# Fitting a nanobody to alkylmercury lyase

A site that mixes nonpolar side chains with acidic groups poses a chemical problem: a binder must cover the greasy surface without leaving buried charges unpaired. Our target, alkylmercury lyase from Mycobacteriales, presents such a site to a nanobody. All structures and outcomes here are computed predictions, not laboratory measurements.

Target sequence: MTAIDEKTLAYLLSPSRSGLDPSLFVPLLRLLAEGEPVTIAELATASGRSENTVRRGLSSVPDAEYDDDGRILGLALTLRPTPHRFTVAGRQLYTWCALDTLFFPALIGKAATIESTSPDSGISVRVTTGTDGTITSVQPDTAVLSLLIPDHDGPVRSSFCNQVHYFASREEAQPWLDAHPDGEVLDIEAAHRVGAAVASSMLAQADTADLDSVTQDAYSAP

Starting nanobody: EVQLVESGGGLVQPGGSLTLSCAASGSFVFLATMAWYRQAPGKKRELVAGISRRGTPDYADSVKGRFTISRDNAKNSVYLQMNSLRAEDTAVYYCAVIFRLYFRLEHWGQGTLVTVSS

Here is the predicted structure of the unmutated complex.
């Protein structure tokens, strides 16, 4: 057992203190998917929250991207270029990580075309989805996706997103696996099933308004 | 969707032993932290034990040395071996699957009652 594992459990088991939750995140993704920077006021309206609540939620993600006017350029889905091109409704956007591309179509409700370059070789992986988020094509069909779940607290982009890549094959991913023994490499079907389950959980939790259902239910007897 | 089914609760004498089991379904369970919480009558739900995706355990001070958490990733299952049980261990025990991505996603079982009494 390493010292990192003990801190990881404390972090992973702690209650969420973030103001960011699916009820802010899902509307933000849908607004960004329209291809323009998003104002705090627009997100407040779309989420049914006050502007102050929106600001507090966004502040919990220090990696969030803004333009000079304070409009949101990106949070997981972004207008700023990354290796992960994500095209919806004719608008080319980007994601912070490869896994995002596999679950955002279901959250947004639109078909997507994905083109992502692997981190060292620059080999392209192309994926398409239907409007329900189902995978309709993968090229090359040997493509895989890396995951590294953070063991400790840190900014989500640097600690998680930046290690989540597409690779053209397991052979291409092997040096990454050798460098990250705690990592996982999944074929695209398996990665998509993970993403679909995450999206389903987010959509279900987005419907519960701003209440912490666990805290509220912990008081009530069954 | 993630579903959790606990089993193994029951009535046991002080000093006795009991094993709780939780079977989880869901595509991300192998990436998640699994945990046991408990809620005694009139008390808030508290963490009993957690186990990382790679099998590293942690325990509440009140159960260290008496309880052992383990997981079987092939079965998506988590277990709590409870030894040297005391009356204060009486509670409803809940299995949880906790996955943190951009924010914490958590799923809970229905609970299983453990009663420790003479």
């Amino acid at each position: 057992m390493t010292a990192i594992d003990e801190k990881t459990l404390a972090y992973l088991l702690s209650p969420s203190r973030s103001g960011l939750d699916p009820s802010l995140f899902v509307p933000l993704l849908r607004l960004l998917a329209e291809g323009e920077p998003v104002t705090i006021a627009e997100l407040a309206t779309a989420s049914g929250r006050s502007e102050n609540t929106v600001r507090r939620g966004l502040s919990s993600v220090p990696d969030a991207e803004y333009d000079d006017d304070g409009r949101i350029l990106g949070l997981a889905l972004t207008l700023r270029p990354t290796p992960h091109r994500f095209t919806v409704a004719g608008r080319q956007l980007y994601t912070w990580c490869a896994l995002d591309t596999l679950f955002f179509p279901a959250l947004i409700g639109k078909a997507a075309t994905i083109e992502s370059t692997s981190p060292d070789s620059g080999i392209s992986v192309r994926v398409t989805t239907g409007t329900d988020g189902t995978i309709t094509s993968v090229q090359p069909d040997t493509a895989v996706l890396s995951l590294l779940i953070p063991d400790h607290d840190g900014p989500v982009r640097s600690s998680f997103c930046n290690q989540v890549h597409y690779f053209a094959s397991r052979e291409e991913a092997q040096p990454w696996l050798d460098a990250h023994p705690d990592g996982e490499v999944l074929d695209i079907e398996a990665a998509h099933r993970v993403g679909a389950a995450v999206a389903s959980s987010m959509l279900a939790q987005a419907d519960t308004a701003d209440l912490d259902s666990v805290t509220q239910d912990a008081y009530s007897a069954p | 969707e993630v579903q959790l089914v606990e089993s193994g609760g029951g009535l046991v004498q002080p000093g006795g032993s009991l094993t709780l089991s939780c079977a989880a379904s869901g595509s991300f369970v192998f990436l998640a932290t699994m945990a046991w919480y408990r809620q005694a009558p009139g008390k808030k739900r508290e963490l009993v034990a957690g186990i990382s995706r790679r099998g590293t355990p942690d325990y509440a001070d009140s159960v260290k040395g008496r309880f052992t958490i383990s997981r079987d990733n092939a079965k998506n299952s988590v277990y709590l071996q409870m030894n040297s049980l005391r009356a204060e261990d009486t509670a409803v025990y809940y299995c949880a699957v906790i996955f943190r991505l951009y924010f914490r996603l958590e799923h809970w079982g229905q609970g299983t009652l453990v009663t420790v009494s003479s």

Numbering runs sequentially along each chain, without an antibody scheme. All mutations are in the binder, whose binding loops are CDR1, CDR2 and CDR3. Each variant is made from and compared with the reference, the best design so far.

## 1. Positions 101 and 103

Changing leucine 101 to tyrosine and phenylalanine 103 to aspartate gives a much poorer predicted binder. In the reference's CDR3, Leu101 touches target Phe103 and Phe160, while binder Phe103 lies against target Leu20, Asp21, Pro22, Phe25 and Met202. The variant has no reliable pose. Burying a carboxylate may be costly, but tyrosine could also contribute.

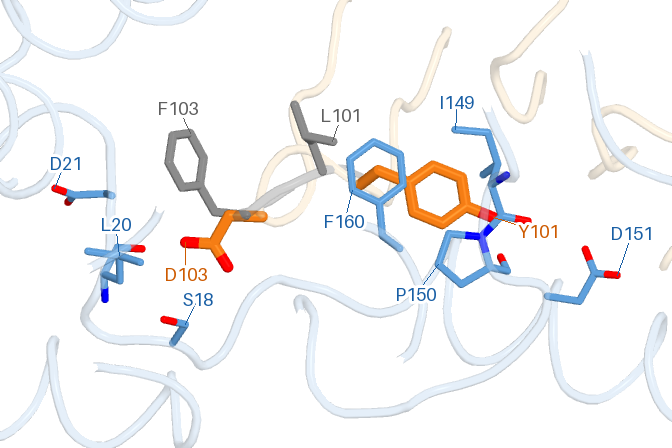
Leucine 101 to tyrosine and phenylalanine 103 to aspartate on the reference pose, with old side chains gray, new ones orange, and target residues, including Leu20 and Phe160, blue. The close-ups each come from a single predicted structure, whose polar contacts are dashed; a bond that most other predictions lack is treated as absent in the text.

## 2. Positions 30 and 53

Mutating phenylalanine 30 to leucine and arginine 53 to leucine leaves predicted binding about unchanged. Position 30 loses its packing against target Glu184, Leu186 and Val194, and position 53 trades polar bonds for contact with target Ile149. The pose shifts, and new hydrogen bonds from binder Ser52 and Arg54 may compensate. The reference stays.

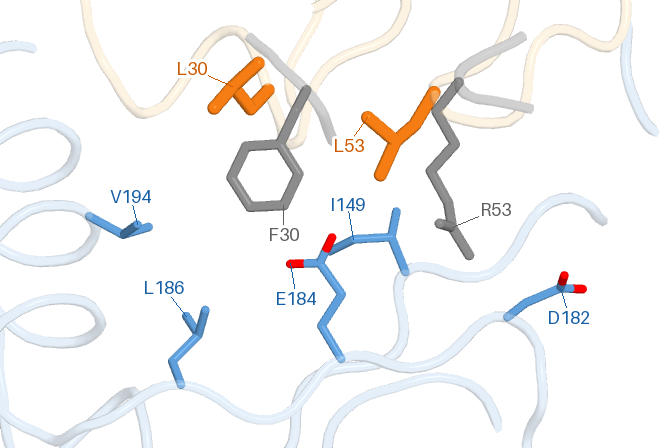
Phenylalanine 30 to leucine and arginine 53 to leucine, near target Ile149, Glu184 and Val194.

## 3. Positions 99 and 106

With phenylalanine 99 to tryptophan and glutamate 106 to histidine, the variant underperforms in silico. In CDR3, Trp99 keeps target Ile149 and Val198 and adds Val194, while His106 touches target Pro15 and makes a backbone hydrogen bond to Gln205. These added contacts do not explain the decline.

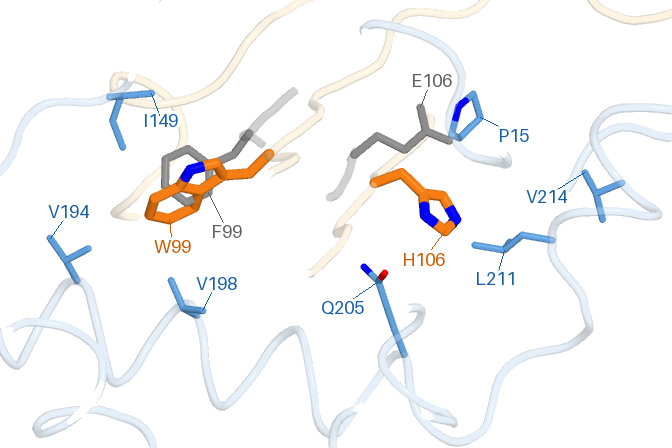
Phenylalanine 99 to tryptophan and glutamate 106 to histidine, near target Pro15, Ile149 and Gln205.

## 4. Positions 52 and 99

The variant combining serine 52 to leucine and phenylalanine 99 to leucine is predicted to bind more tightly. In CDR2, Ser52 only grazes target Leu9, whereas Leu52 rests against it. Leu99 keeps target Ile149 but gives up Val198. Pairing two leucines plausibly buries more nonpolar surface, though neither mutation is tested alone. Both enter the reference.

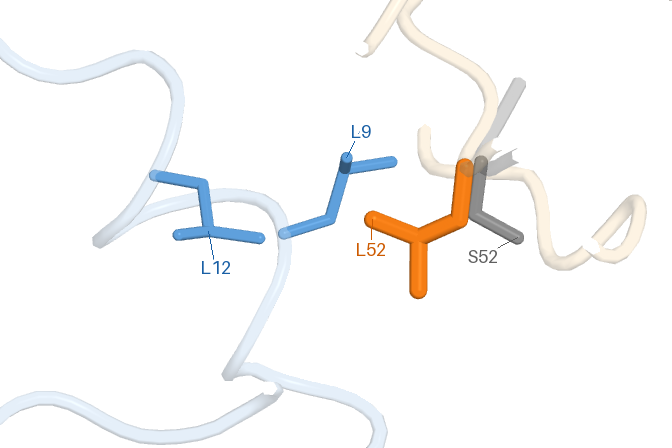
Serine 52 to leucine, beside target Leu9 and Leu12.

## 5. Position 53

Arginine 53 to alanine is expected to hurt greatly. This CDR2 arginine forms a salt bridge with target Glu184 and a hydrogen bond to the backbone of target Asp182. Alanine can make neither, and the pose becomes uncertain. Variant 2 tolerates leucine here alongside a second mutation, so the trouble may be losing these bonds with nothing in exchange.

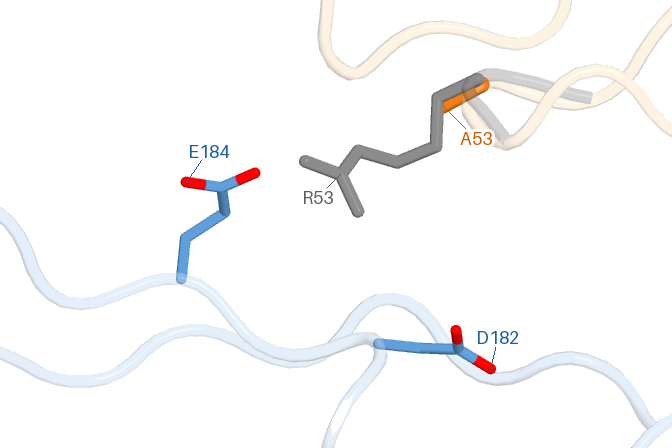
Arginine 53 to alanine on the reference pose, near target Asp182 and Glu184.

## 6. Positions 99 and 104

Together, leucine 99 to tyrosine and arginine 104 to tyrosine make a far poorer predicted binder. Tyr99 loses steady contact with the target. Tyr104 keeps the hydrogen bond to the backbone of target Leu13 and adds packing from Leu13 to Pro15. Binder Arg53, Phe103 and His107 each lose some packing, suggesting a wider disturbance.

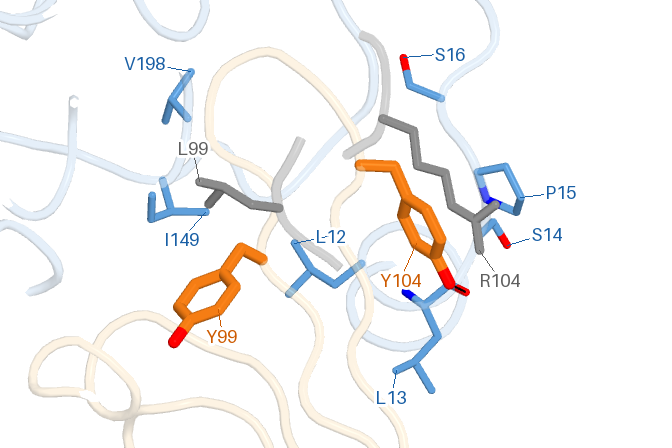
Leucine 99 to tyrosine and arginine 104 to tyrosine, near target Leu13, Pro15 and Ile149.

## 7. Positions 27 and 103

After changing serine 27 to tyrosine and phenylalanine 103 to isoleucine, the nanobody is predicted to bind much more weakly. In the reference, CDR1's Ser27 touches target Arg193. The variant cannot be placed confidently. Tyrosine might crowd that helix, or branched isoleucine might fit poorly where the flat ring meets target Pro22 and Phe25.

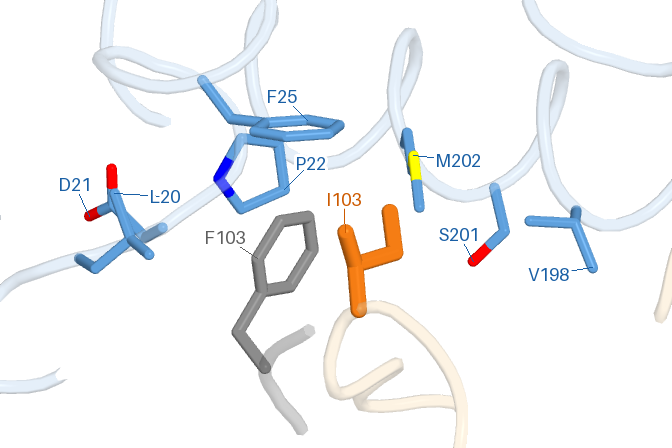
Phenylalanine 103 to isoleucine on the reference pose, near target Pro22, Phe25 and Met202.

## 8. Position 102

Tyrosine 102 to arginine underperforms severely in silico. This CDR3 ring sits among target Phe25, Ala76, Trp96, Phe103, Val156 and Cys161, and the tyrosine hydrogen-bonds to target Asp100. Although arginine could in principle pair with that aspartate, no dependable pose emerges. The largely nonpolar pocket probably suits a neutral ring with a polar tip.

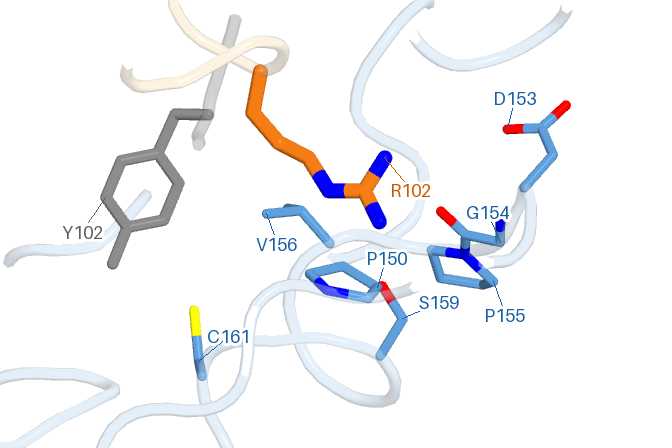
Tyrosine 102 to arginine on the reference pose, near target Pro150, Val156 and Cys161.

## 9. Position 101

Leucine 101 to aspartate yields a much poorer predicted binder. The leucine lies against target Phe160 and Val198, and the variant's placement is unresolved. Aspartate would likely have to shed water there without gaining a polar partner.

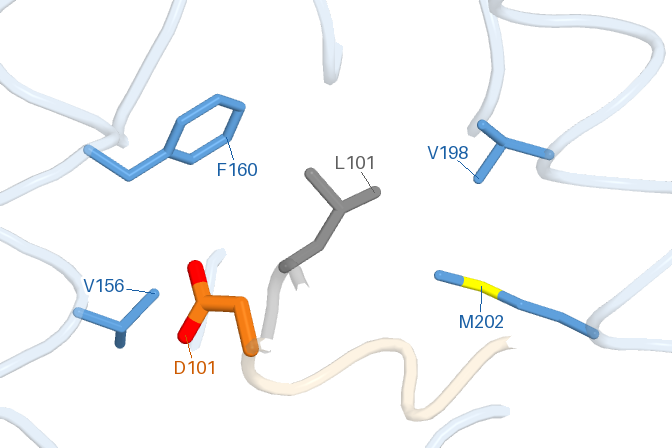
Leucine 101 to aspartate on the reference pose, near target Phe160 and Val198.

## 10. Position 28

Mutating phenylalanine 28 to lysine is expected to hurt badly. The CDR1 ring covers a target helix at Ala197, Val198 and Ser201. No trustworthy pose is found with lysine, whose flexible, charged chain is presumably a poor substitute for a broad nonpolar face.

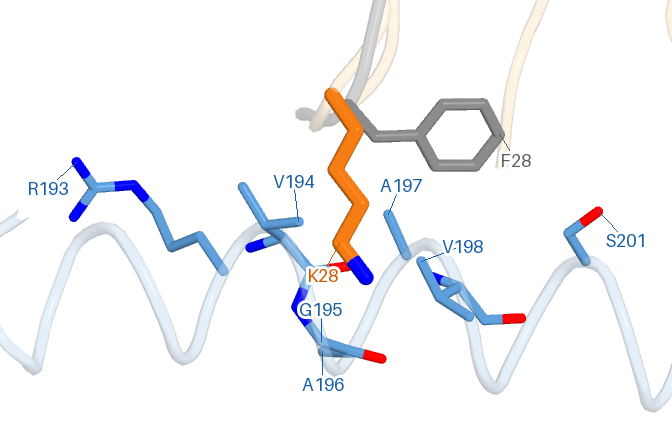
Phenylalanine 28 to lysine on the reference pose, near target Ala197, Val198 and Ser201.

## 11. Position 98

With isoleucine 98 to methionine, the design is predicted to bind far more weakly. Ile98, in CDR3, only brushes target Leu12 and Leu13, yet the variant has no reliable pose. Contacts do not explain this, though the branched side chain may support the loop's shape.

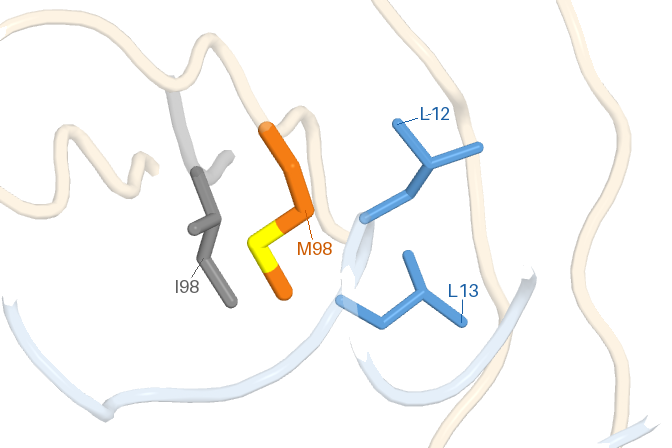
Isoleucine 98 to methionine, beside target Leu12 and Leu13.

## 12. Positions 100 and 103

Combining arginine 100 to isoleucine with phenylalanine 103 to tyrosine gives a far poorer predicted binder, with an uncertain pose. Isoleucine's side chain cannot replace arginine's hydrogen bond to the backbone of target Tyr11, and tyrosine brings a hydroxyl to mostly nonpolar surroundings near target Phe25. Either could be responsible.

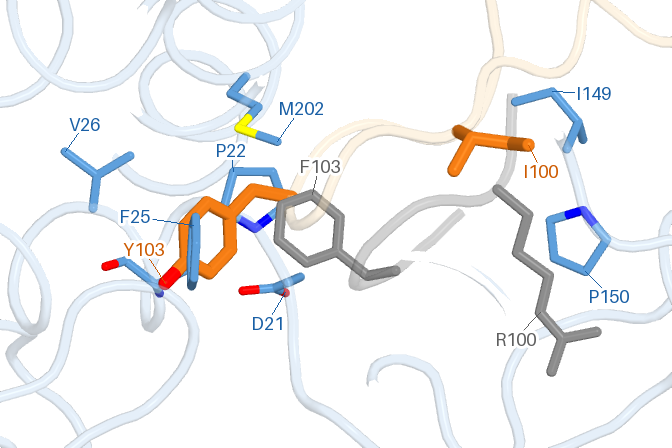
Arginine 100 to isoleucine and phenylalanine 103 to tyrosine on the reference pose, near target Pro22, Phe25 and Ile149.

## 13. Positions 28 and 56

The pairing of phenylalanine 28 to aspartate and threonine 56 to phenylalanine underperforms heavily in silico. The ring covering target Ala197 and Val198 is removed, while CDR2 gains bulk where Thr56 scarcely reaches target Leu9. The pose is unresolved. Variant 10 suggests that charge at position 28 could suffice, but Phe56 may contribute.

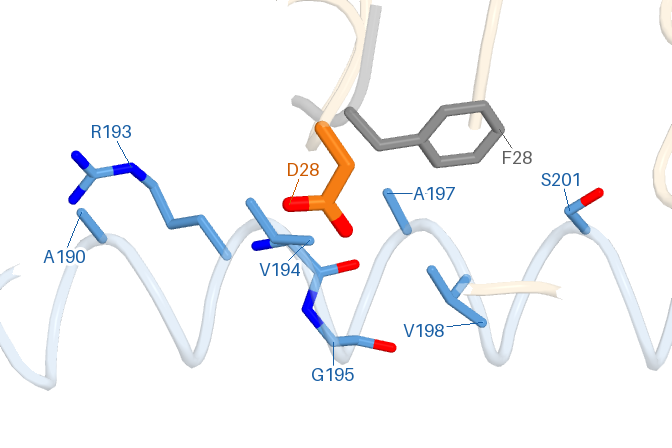
Phenylalanine 28 to aspartate on the reference pose, near target Arg193, Ala197 and Val198.

## 14. Position 30

Phenylalanine 30 to aspartate is expected to hurt. Packing against target Glu184, Leu186 and Val194 disappears, and binder Ser27 and Phe28 also lose helix contacts. Since Leu30 in variant 2 loses contact without a net penalty, repulsion from target Glu184 may matter here.

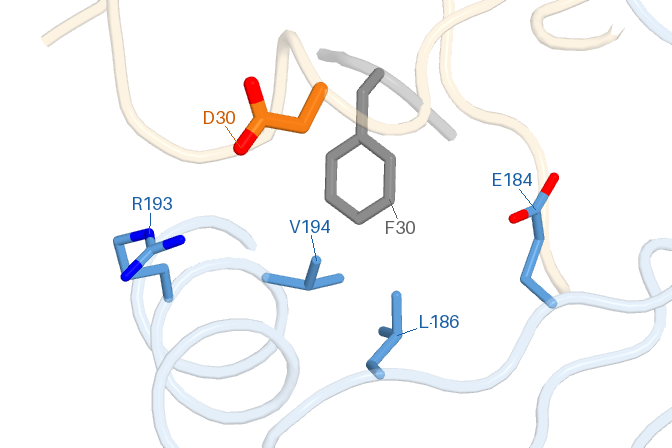
Phenylalanine 30 to aspartate, near target Glu184, Leu186 and Val194.

## 15. Positions 98 and 101

Carrying isoleucine 98 to aspartate and leucine 101 to tryptophan, this variant is predicted to bind much more weakly. It cannot be positioned with confidence. Charge beside target Leu12 and Leu13, or excess bulk against target Phe160, could disrupt CDR3.

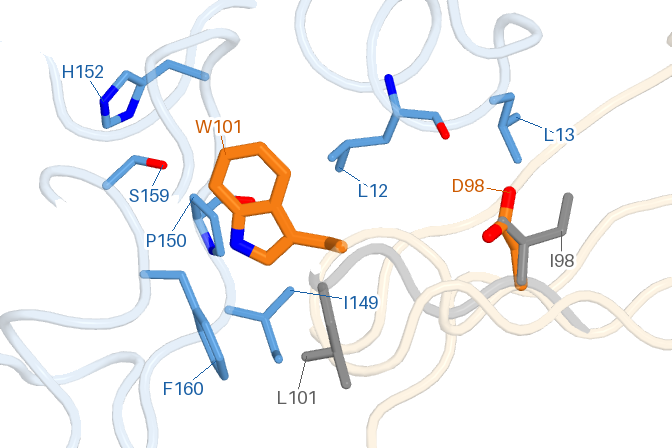
Isoleucine 98 to aspartate and leucine 101 to tryptophan on the reference pose, near target Leu12, Leu13 and Phe160.

## 16. Position 33

Threonine 33 to isoleucine gives a better predicted binder. In CDR1, Thr33 touches target Leu13, while Ile33 also reaches target Leu9 and His152. Isoleucine keeps threonine's branching but is larger and nonpolar, which probably suits these leucines. The pose shifts: binder Phe30 gains target Leu147 and Ile149, while binder Arg53 and Arg100 lose hydrogen bonds to the target backbone. The mutation is kept.

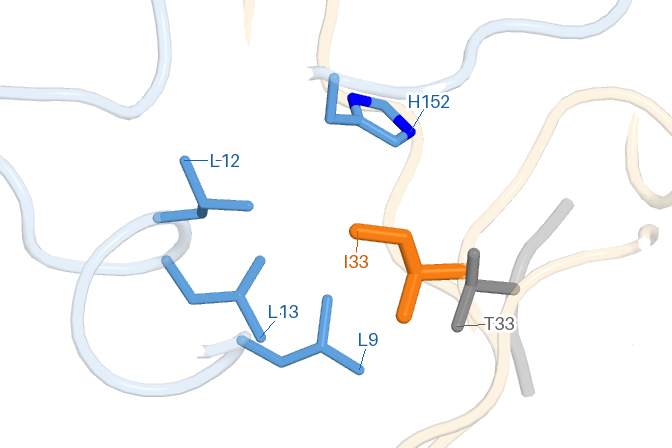
Threonine 33 to isoleucine, near target Leu9, Leu13 and His152.

## What this target wants from a binder

The best design overall carries threonine 33 to isoleucine, serine 52 to leucine and phenylalanine 99 to leucine. It is a far better predicted binder than the start, with a confidently modelled interface.

Final sequence: EVQLVESGGGLVQPGGSLTLSCAASGSFVFLAIMAWYRQAPGKKRELVAGILRRGTPDYADSVKGRFTISRDNAKNSVYLQMNSLRAEDTAVYYCAVILRLYFRLEHWGQGTLVTVSS

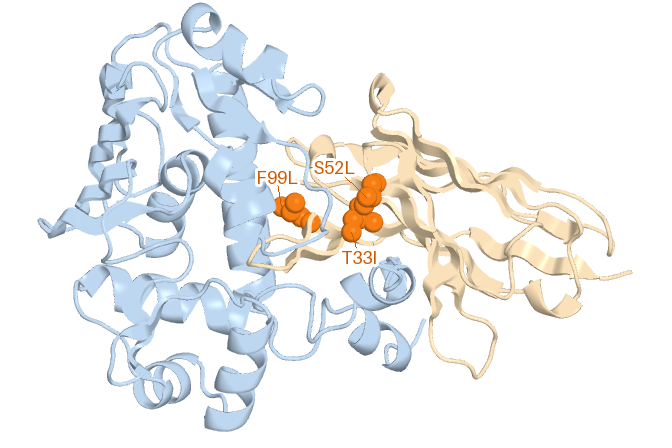
The whole final complex, with the target pale blue, the binder pale orange and side chains that differ from the start as orange spheres.

The predictions favor a largely nonpolar CDR3 core: Tyr102 in the pocket containing target Asp100, Leu101 against target Phe160, and binder Phe103 near target Met202. Isoleucine is preferred over methionine at binder position 98, and leucine appears preferable to large rings at 99. The evidence at 99 and 103 comes only from paired mutations.

Around this core, the models favor aromatic rings at binder positions 28 and 30, against the target's Val194 to Ser201 helix. They also favor aliphatic side chains at 33 and probably 52, beside target Leu9. At the acidic edge, binder Arg53 pairs with target Glu184, and the unmutated binder Arg54 with target Asp151 and Asp182.

The predictions argue against charge at binder positions 28, 30, 101 and 102, against trimming Arg53 without replacing its interactions, and against adding bulk merely to gain contacts.